# Nanobody variants against a response regulator receiver protein

The target was a response regulator receiver protein from Sphingobacteriaceae.

Target sequence: MSQILVCDDEQEILDITRLILEDAGHQVIAVIDSGAVASLIEQEQPDVLLIDLWMPGLSGDQVVRQLRNNGSMRHIPIVVISASKEGKEIAYAAGADDFLEKPYDIDDLVAIVEKQLV

Starting nanobody, numbered sequentially along the chain: ELQLVESGGGLVQAGGSLTVSCAASGFPVSKARMGWSRQAPGKERELVAMIFKNGGTMYADTVEGRFTISRDNAKNTLYLQMNSLKPEDTAMYYCVAEVLSHRGGTVGARAYWGQGTQVTVSG

Co-folded model of the target and the binder:
């Protein structure tokens, strides 16, 4: 199937997200450290990045900007996840392809990921 | 139910300092991701600082080294100490809390926002 990189510093959310996507038939690389995202994309070449907005160190929008400014990685589909609708504007301004507001239905998570894989 | 009330904003000269506060009710500040966002006129909201449950912090590049986020669990209050203020720091400052909310078929947390407190930095 596909390989999804998921980044969230809240371990409980990260574990649940991984379980949902693995049950849907995807391979998941789960990472807590937002600073590791760019190197993991380079190494593993995932099909989609799911990334939380509010994280210690690099925030999700900072990671998205970093990726979009890197020629080899600037095209990866990126979904930003945030607990606020204000995060949507921040995410799209940084260069995200889509946005998922927390809290979300399990089916909506799977659907937004699969939308990126067309 | 959940409430966040900011205070401490005002007019300050460039180079000056100001502390803004956020009194929380309905949840303990120690059990939430909490932070400050700001919105200048005609601009999008910008996340300025976060403090996480484990005490870790994050700052926007534009304020790092000048601003310090902290919390007082006994007073259930979040603070932002702002030093070396610049005119570009002029904005409405909002307290935000992300509180876990995973029930039934939904996963995640909800964000709660205060009404904001105005900080104006004059040159």
């Amino acid at each position: 199937m596909s390989q999804i990189l998921v980044c969230d510093d809240e371990q409980e959310i990260l574990d649940i997200t991984r379980l949902i996507l693995e049950d849907a038939g995807h391979q998941v690389i789960a990472v807590i450290d937002s600073g590791a995202v760019a190197s993991l994309i380079e190494q593993e070449q995932p099909d989609v990045l799911l990334i939380d907005l509010w994280m210690p160190g690099l925030s999700g929008d900072q990671v998205v900007r970093q990726l979009r400014n890197n020629g080899s990685m600037r095209h990866i589909p990126i979904v930003v996840i945030s607990a606020s609708k204000e995060g949507k504007e921040i995410a799209y301004a940084a260069g995200a392809d889509d946005f998922l507001e927390k809290p979300y239905d399990i089916d909506d998570l799977v659907a937004i990921v699969e939308k990126q894989l067309v | 139910e959940l409430q966040l009330v900011e205070s401490g904003g005002g007019l300050v000269q460039a180079g000056g300092s100001l502390t803004v506060s956020c009194a929380a009710s309905g949840f303990p500040v120690s059990k939430a991701r909490m932070g400050w966002s700001r919105q200048a006129p005609g601009k999008e909201r910008e996340l300025v600082a976060m403090i996480f449950k484990n005490g870790g912090t994050m700052y926007a590049d534009t304020v790092e080294g000048r601003f310090t986020i902290s919390r007082d669990n006994a007073k259930n209050t979040l603070y932002l100490q702002m030093n070396s203020l610049k005119p570009e720091d002029t904005a409405m400052y909002y307290c935000v809390a992300e509180v876990l909310s995973h029930r039934g078929g939904t996963v995640g947390a909800r964000a709660y926002w205060g009404q904001g407190t105005q900080v104006t930095v004059s040159g």

All structures and binding outcomes described here were computed, not measured.

1. R33M, in the nanobody's CDR1, gave a candidate that the model judged far less likely to bind than the starting design. R33 had formed salt bridges with target D8, D9, E10 and D52 and a hydrogen bond to the backbone of target W54. With methionine, no reliable binding arrangement emerged, probably because this acidic cluster needed a positive partner. The starting design remained the parent, the best design so far.

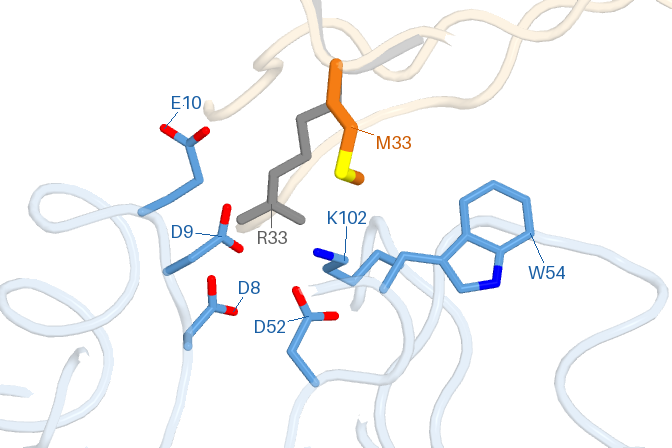
R33M is shown with target D8, D9, E10, D52, W54 and K102, with the old side chain gray, the new one orange and the target residues blue. Only one of the repeated predictions is pictured each time, with dashes for its possible hydrogen bonds; the text counts only contacts that most of the models share.

2. V107I, in CDR3, lowered the predicted likelihood of binding. V107 had rested against target I16 and Y104, with a hydrogen bond joining its backbone to that of Y104. Isoleucine adds only a methylene group, yet the candidate could not be placed with confidence. The fit may have been too snug for extra bulk.

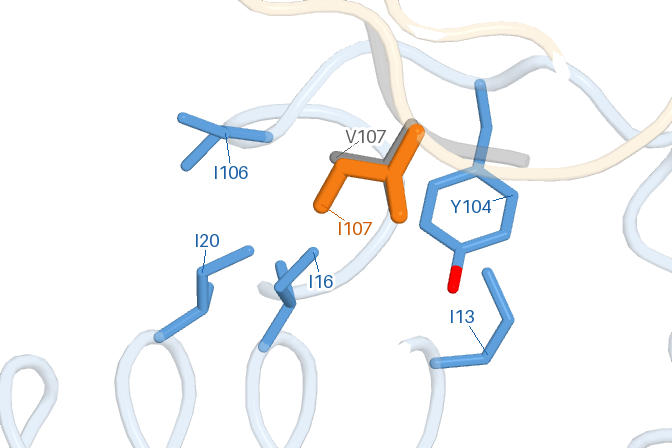
V107I is shown among target I13, I16, I20, Y104 and I106.

3. With M58W in CDR2, the nanobody was less likely to bind, by the model. The flexible methionine had lain against target P56 and S59. A rigid indole ring may have been harder to accommodate there, although the modelled complex was too uncertain to confirm this.

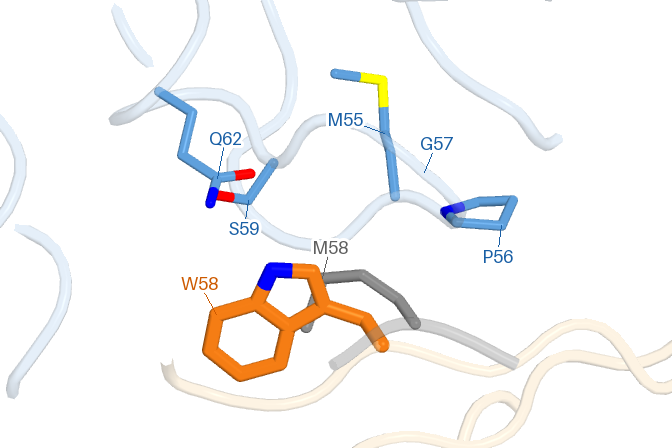
M58W appears beside target M55, P56, G57, S59 and Q62.

4. T57Y, also in CDR2, left the predicted chance of binding about the same. Both threonine and tyrosine only grazed target P56 and G57, so the larger side chain apparently found nothing more to engage. The parent was kept.

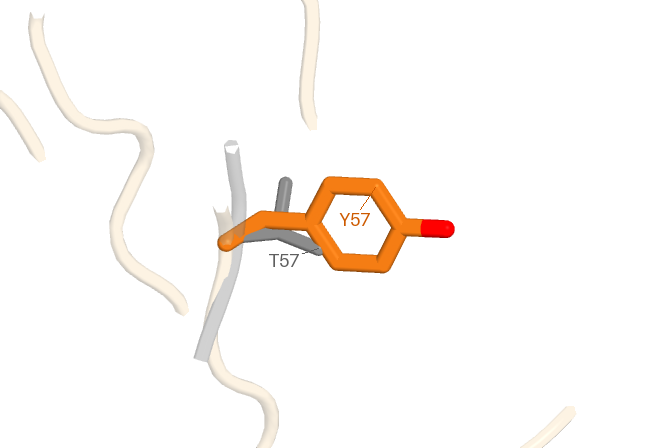
T57Y is shown with no target residue near enough to be drawn.

5. The CDR3 replacement A111V was about as likely to bind as the parent, according to the model. Alanine had contacted target A83 and S84 and shared a backbone hydrogen bond with A83. Valine retained only the packing against A83, and nanobody T106 lost contact with target Y104. These losses did not explain the unchanged outcome. Alanine stayed.

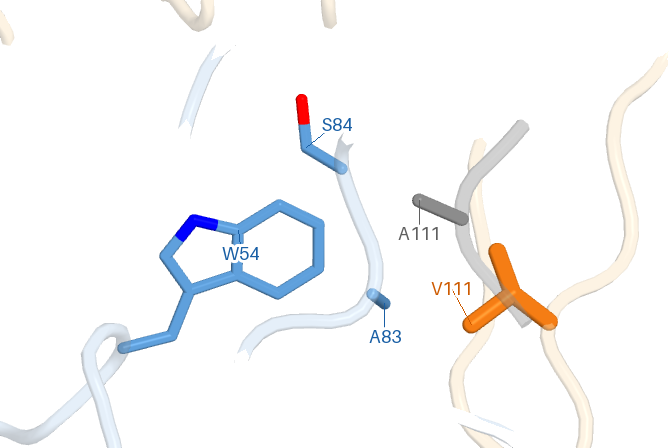
A111V is shown near target W54, A83 and S84.

6. V107P made binding less likely in the model, and no dependable complex was obtained. Proline lacks an amide hydrogen and restricts the backbone, so it may have disturbed valine's backbone pairing with target Y104 or its fit against target I16. Together with V107I, this suggested a position sensitive to shape as well as hydrophobicity.

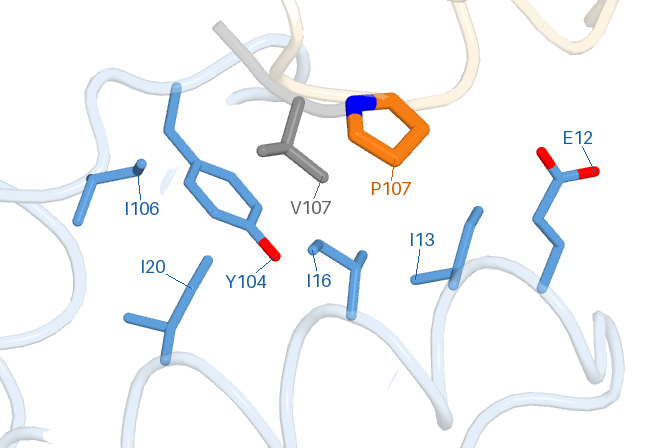
V107P appears with target E12, I13, I16, I20, Y104 and I106.

7. G105R, in CDR3, produced a candidate predicted to be more likely to bind. Arginine preserved glycine's backbone hydrogen bond with target I106 and added a salt bridge to target D107, while nanobody T106 shifted from target Y104 to P103. The new charge pair was the most plausible source of the gain. This candidate became the parent.

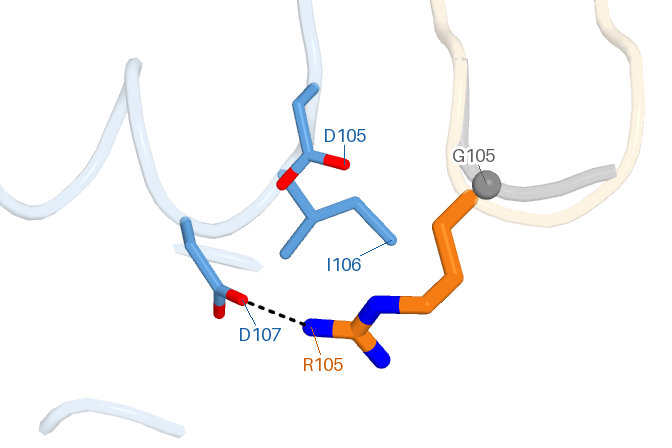
G105R is shown beside target D105, I106 and D107.

8. R105K was less likely to bind than the new parent, by the model. Lysine kept both the backbone bond to target I106 and the salt bridge to target D107, and also leaned against I106. The contacts therefore did not account for the decline, though arginine's broader charged group may have paired better with aspartate.

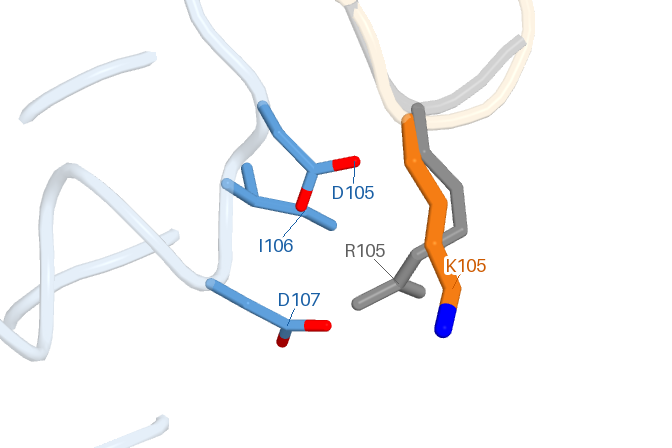
R105K appears with target D105, I106 and D107.

9. After E98Q in CDR3, the modelled likelihood of binding fell sharply. E98 had contacted target W54 and A83 and formed a salt bridge with target K102, despite lying near the negative target D52. Glutamine is similar in size but neutral, and it gave no convincing placement. Attraction to K102 probably outweighed any repulsion from D52.

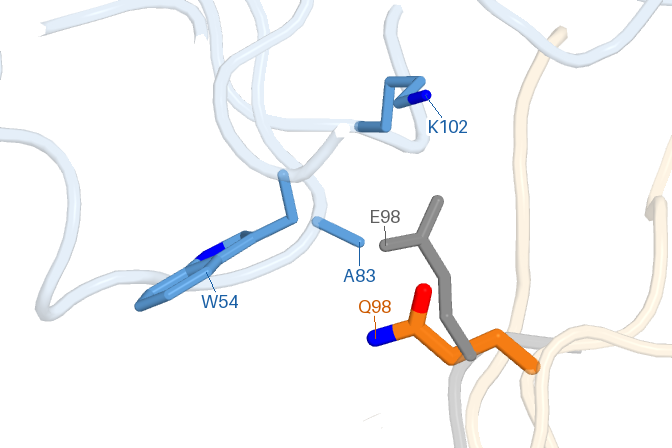
E98Q is shown with target W54, A83 and K102.

10. R33K made the nanobody far more likely to bind, as the model saw it. In the parent, arginine had formed salt bridges with target D8, D9 and D52. Lysine gave up D8, kept the others and the hydrogen bond to the target W54 backbone, and packed against target E10, still near the positive target K102. Nanobody R45 also gained a salt bridge to target E86. Read alongside R33M, this suggested that the site needed a positive charge and accommodated lysine's compact tip better. The replacement was carried forward.

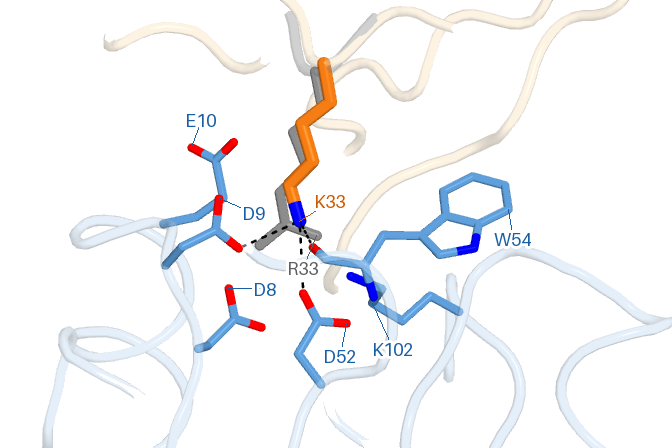
R33K is shown among target D8, D9, E10, D52, W54 and K102.

11. N54F, in the nanobody's CDR2, reduced the computed chance of binding. Asparagine had only brushed target P56, and phenylalanine made no lasting contact with the target. So small a loss explained little, although leaving a hydrophobic ring exposed or altering the loop's shape could have been costly.

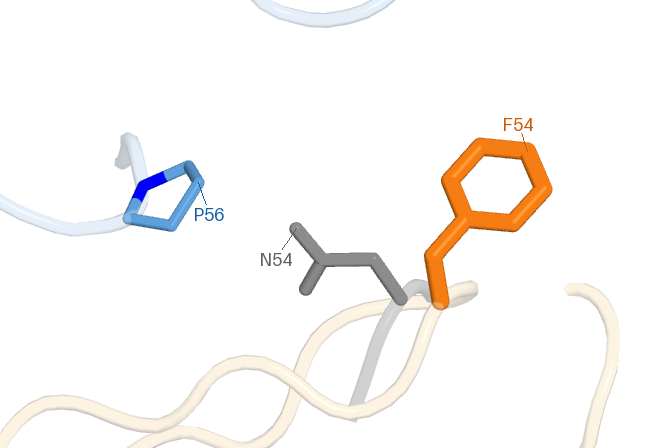
N54F appears near target P56.

12. R105K, now made in the parent carrying K33, again left the candidate less likely to bind in the model. Lysine retained arginine's backbone bond and packing with target I106, but this time the salt bridge to target D107 disappeared. Since lysine fared worse with or without that bridge, arginine's reach or geometry probably mattered beyond its charge.

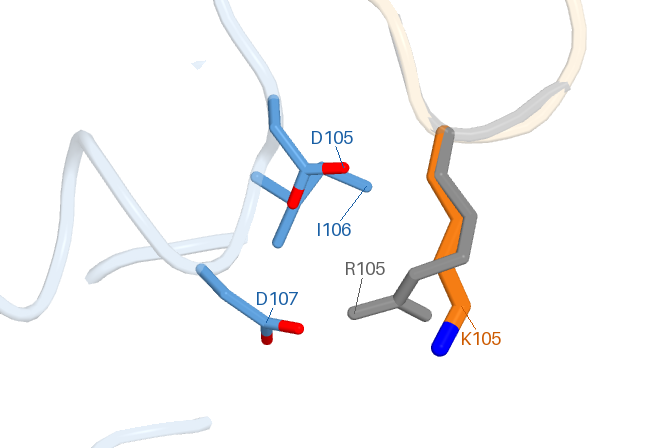
R105K is shown beside target D105, I106 and D107.

13. The candidate with R110N in CDR3 was rated less likely to bind by the model. Both arginine and asparagine rested against target P103, so the contacts offered no clear reason. Arginine's length, or its positive charge near a generally acidic target, may have contributed.

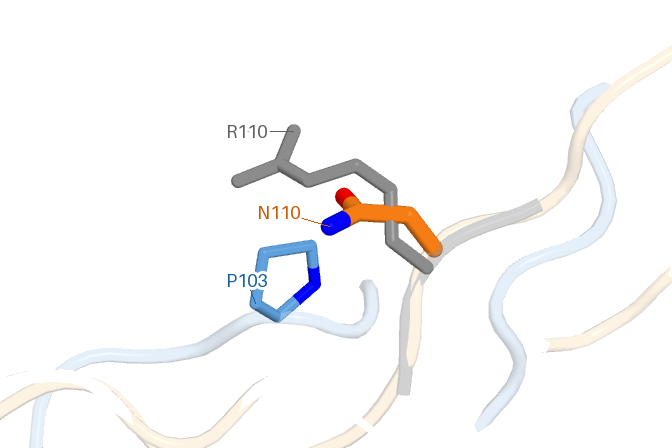
R110N appears with target P103.

14. F52W, in CDR2, made binding far less likely, according to the prediction. Phenylalanine had nestled against target W54, M55 and P56. Tryptophan gained a hydrogen bond to target D9 but lost the W54 contact. Packing also disappeared between nanobody K33, R45 and E98 and target E10, E86 and W54, respectively. The larger ring seemed to unsettle the wider interface, at a cost the hydrogen bond could not repay.

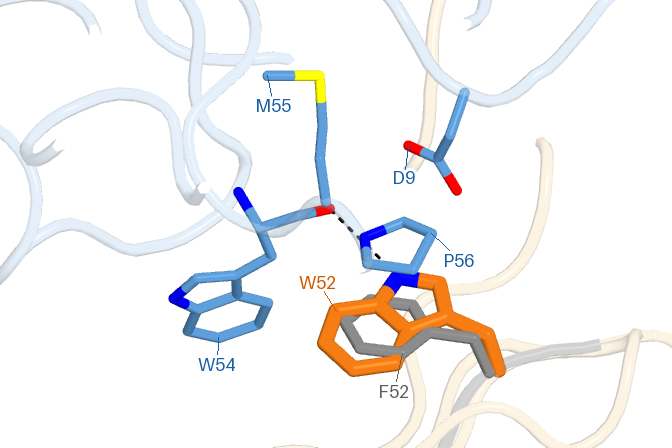
F52W is shown with target D9, W54, M55 and P56.

15. S101Y, in CDR3, greatly raised the predicted likelihood of binding. Serine had scarcely reached target P103, whereas tyrosine packed against it, as aromatic rings often do with proline. Nanobody A109 gained contact with target K102. Meanwhile, nanobody L100 lost target E10, and nanobody H102 lost its hydrogen bond to target E12 and its contact with target I16. The improved fit around P103 apparently outweighed those losses, and this candidate became the parent.

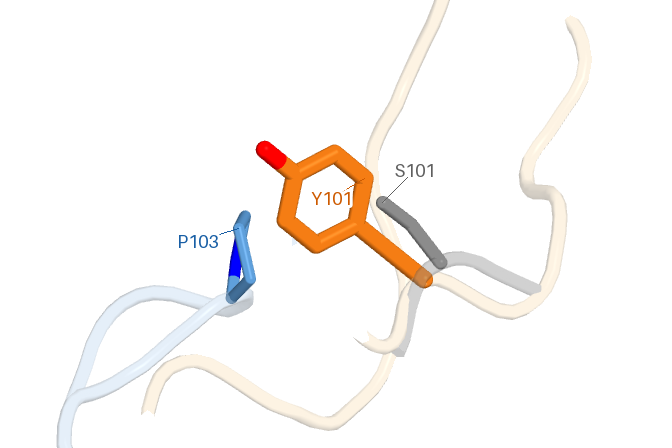
S101Y appears beside target P103.

16. With F52P, the model found the nanobody less likely to bind. Proline still touched target P56 but no longer reached target W54 or M55. Nanobody M50 picked up target M55 and P56, and nanobody K33 packed against target W54, while nanobody K53 lost its packing against target E10. The neighbours seemed to compensate only partly for the missing ring, so the parent stood.

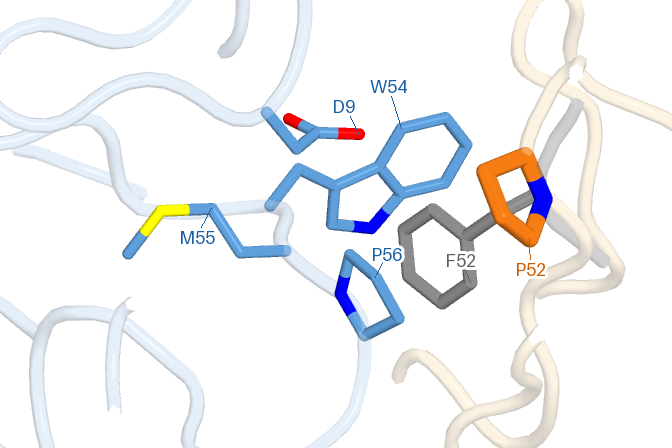
F52P is shown with target D9, W54, M55 and P56.

The best design overall was candidate 15, which combined R33K, S101Y and G105R. By the model, it was far more likely to bind than the starting design, and its interface was predicted with confidence.

Final sequence: ELQLVESGGGLVQAGGSLTVSCAASGFPVSKAKMGWSRQAPGKERELVAMIFKNGGTMYADTVEGRFTISRDNAKNTLYLQMNSLKPEDTAMYYCVAEVLYHRGRTVGARAYWGQGTQVTVSG

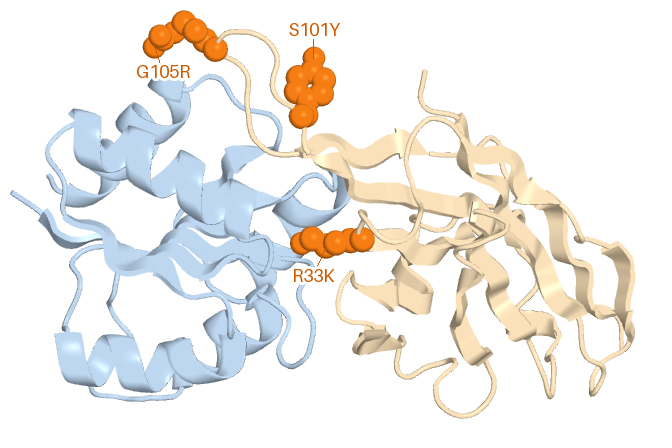
The whole final complex is shown with the target pale blue, the nanobody pale orange and the side chains from R33K, S101Y and G105R as orange spheres.

The predictions favored a binder that matched the target's charges with particular side chains. Nanobody position 33 did best with lysine, facing target D9 and D52. Position 98 favored glutamate opposite target K102, and position 105 favored arginine over glycine or lysine opposite target D107.

They also favored closely fitted packing. Phenylalanine at nanobody position 52 covered target W54, M55 and P56, and tyrosine at position 101 lay against target P103, where arginine at position 110 was also preferred to asparagine. Valine at position 107 fitted against target I16, Y104 and I106 while pairing with the Y104 backbone.

The changes most worth avoiding, by the model, were removing the charge at nanobody position 33 or 98 and enlarging the ring at position 52. Proline at 52 or 107 and isoleucine at 107 were also unfavorable, while aromatic replacements at 54, 57 and 58 brought either no predicted benefit or a loss.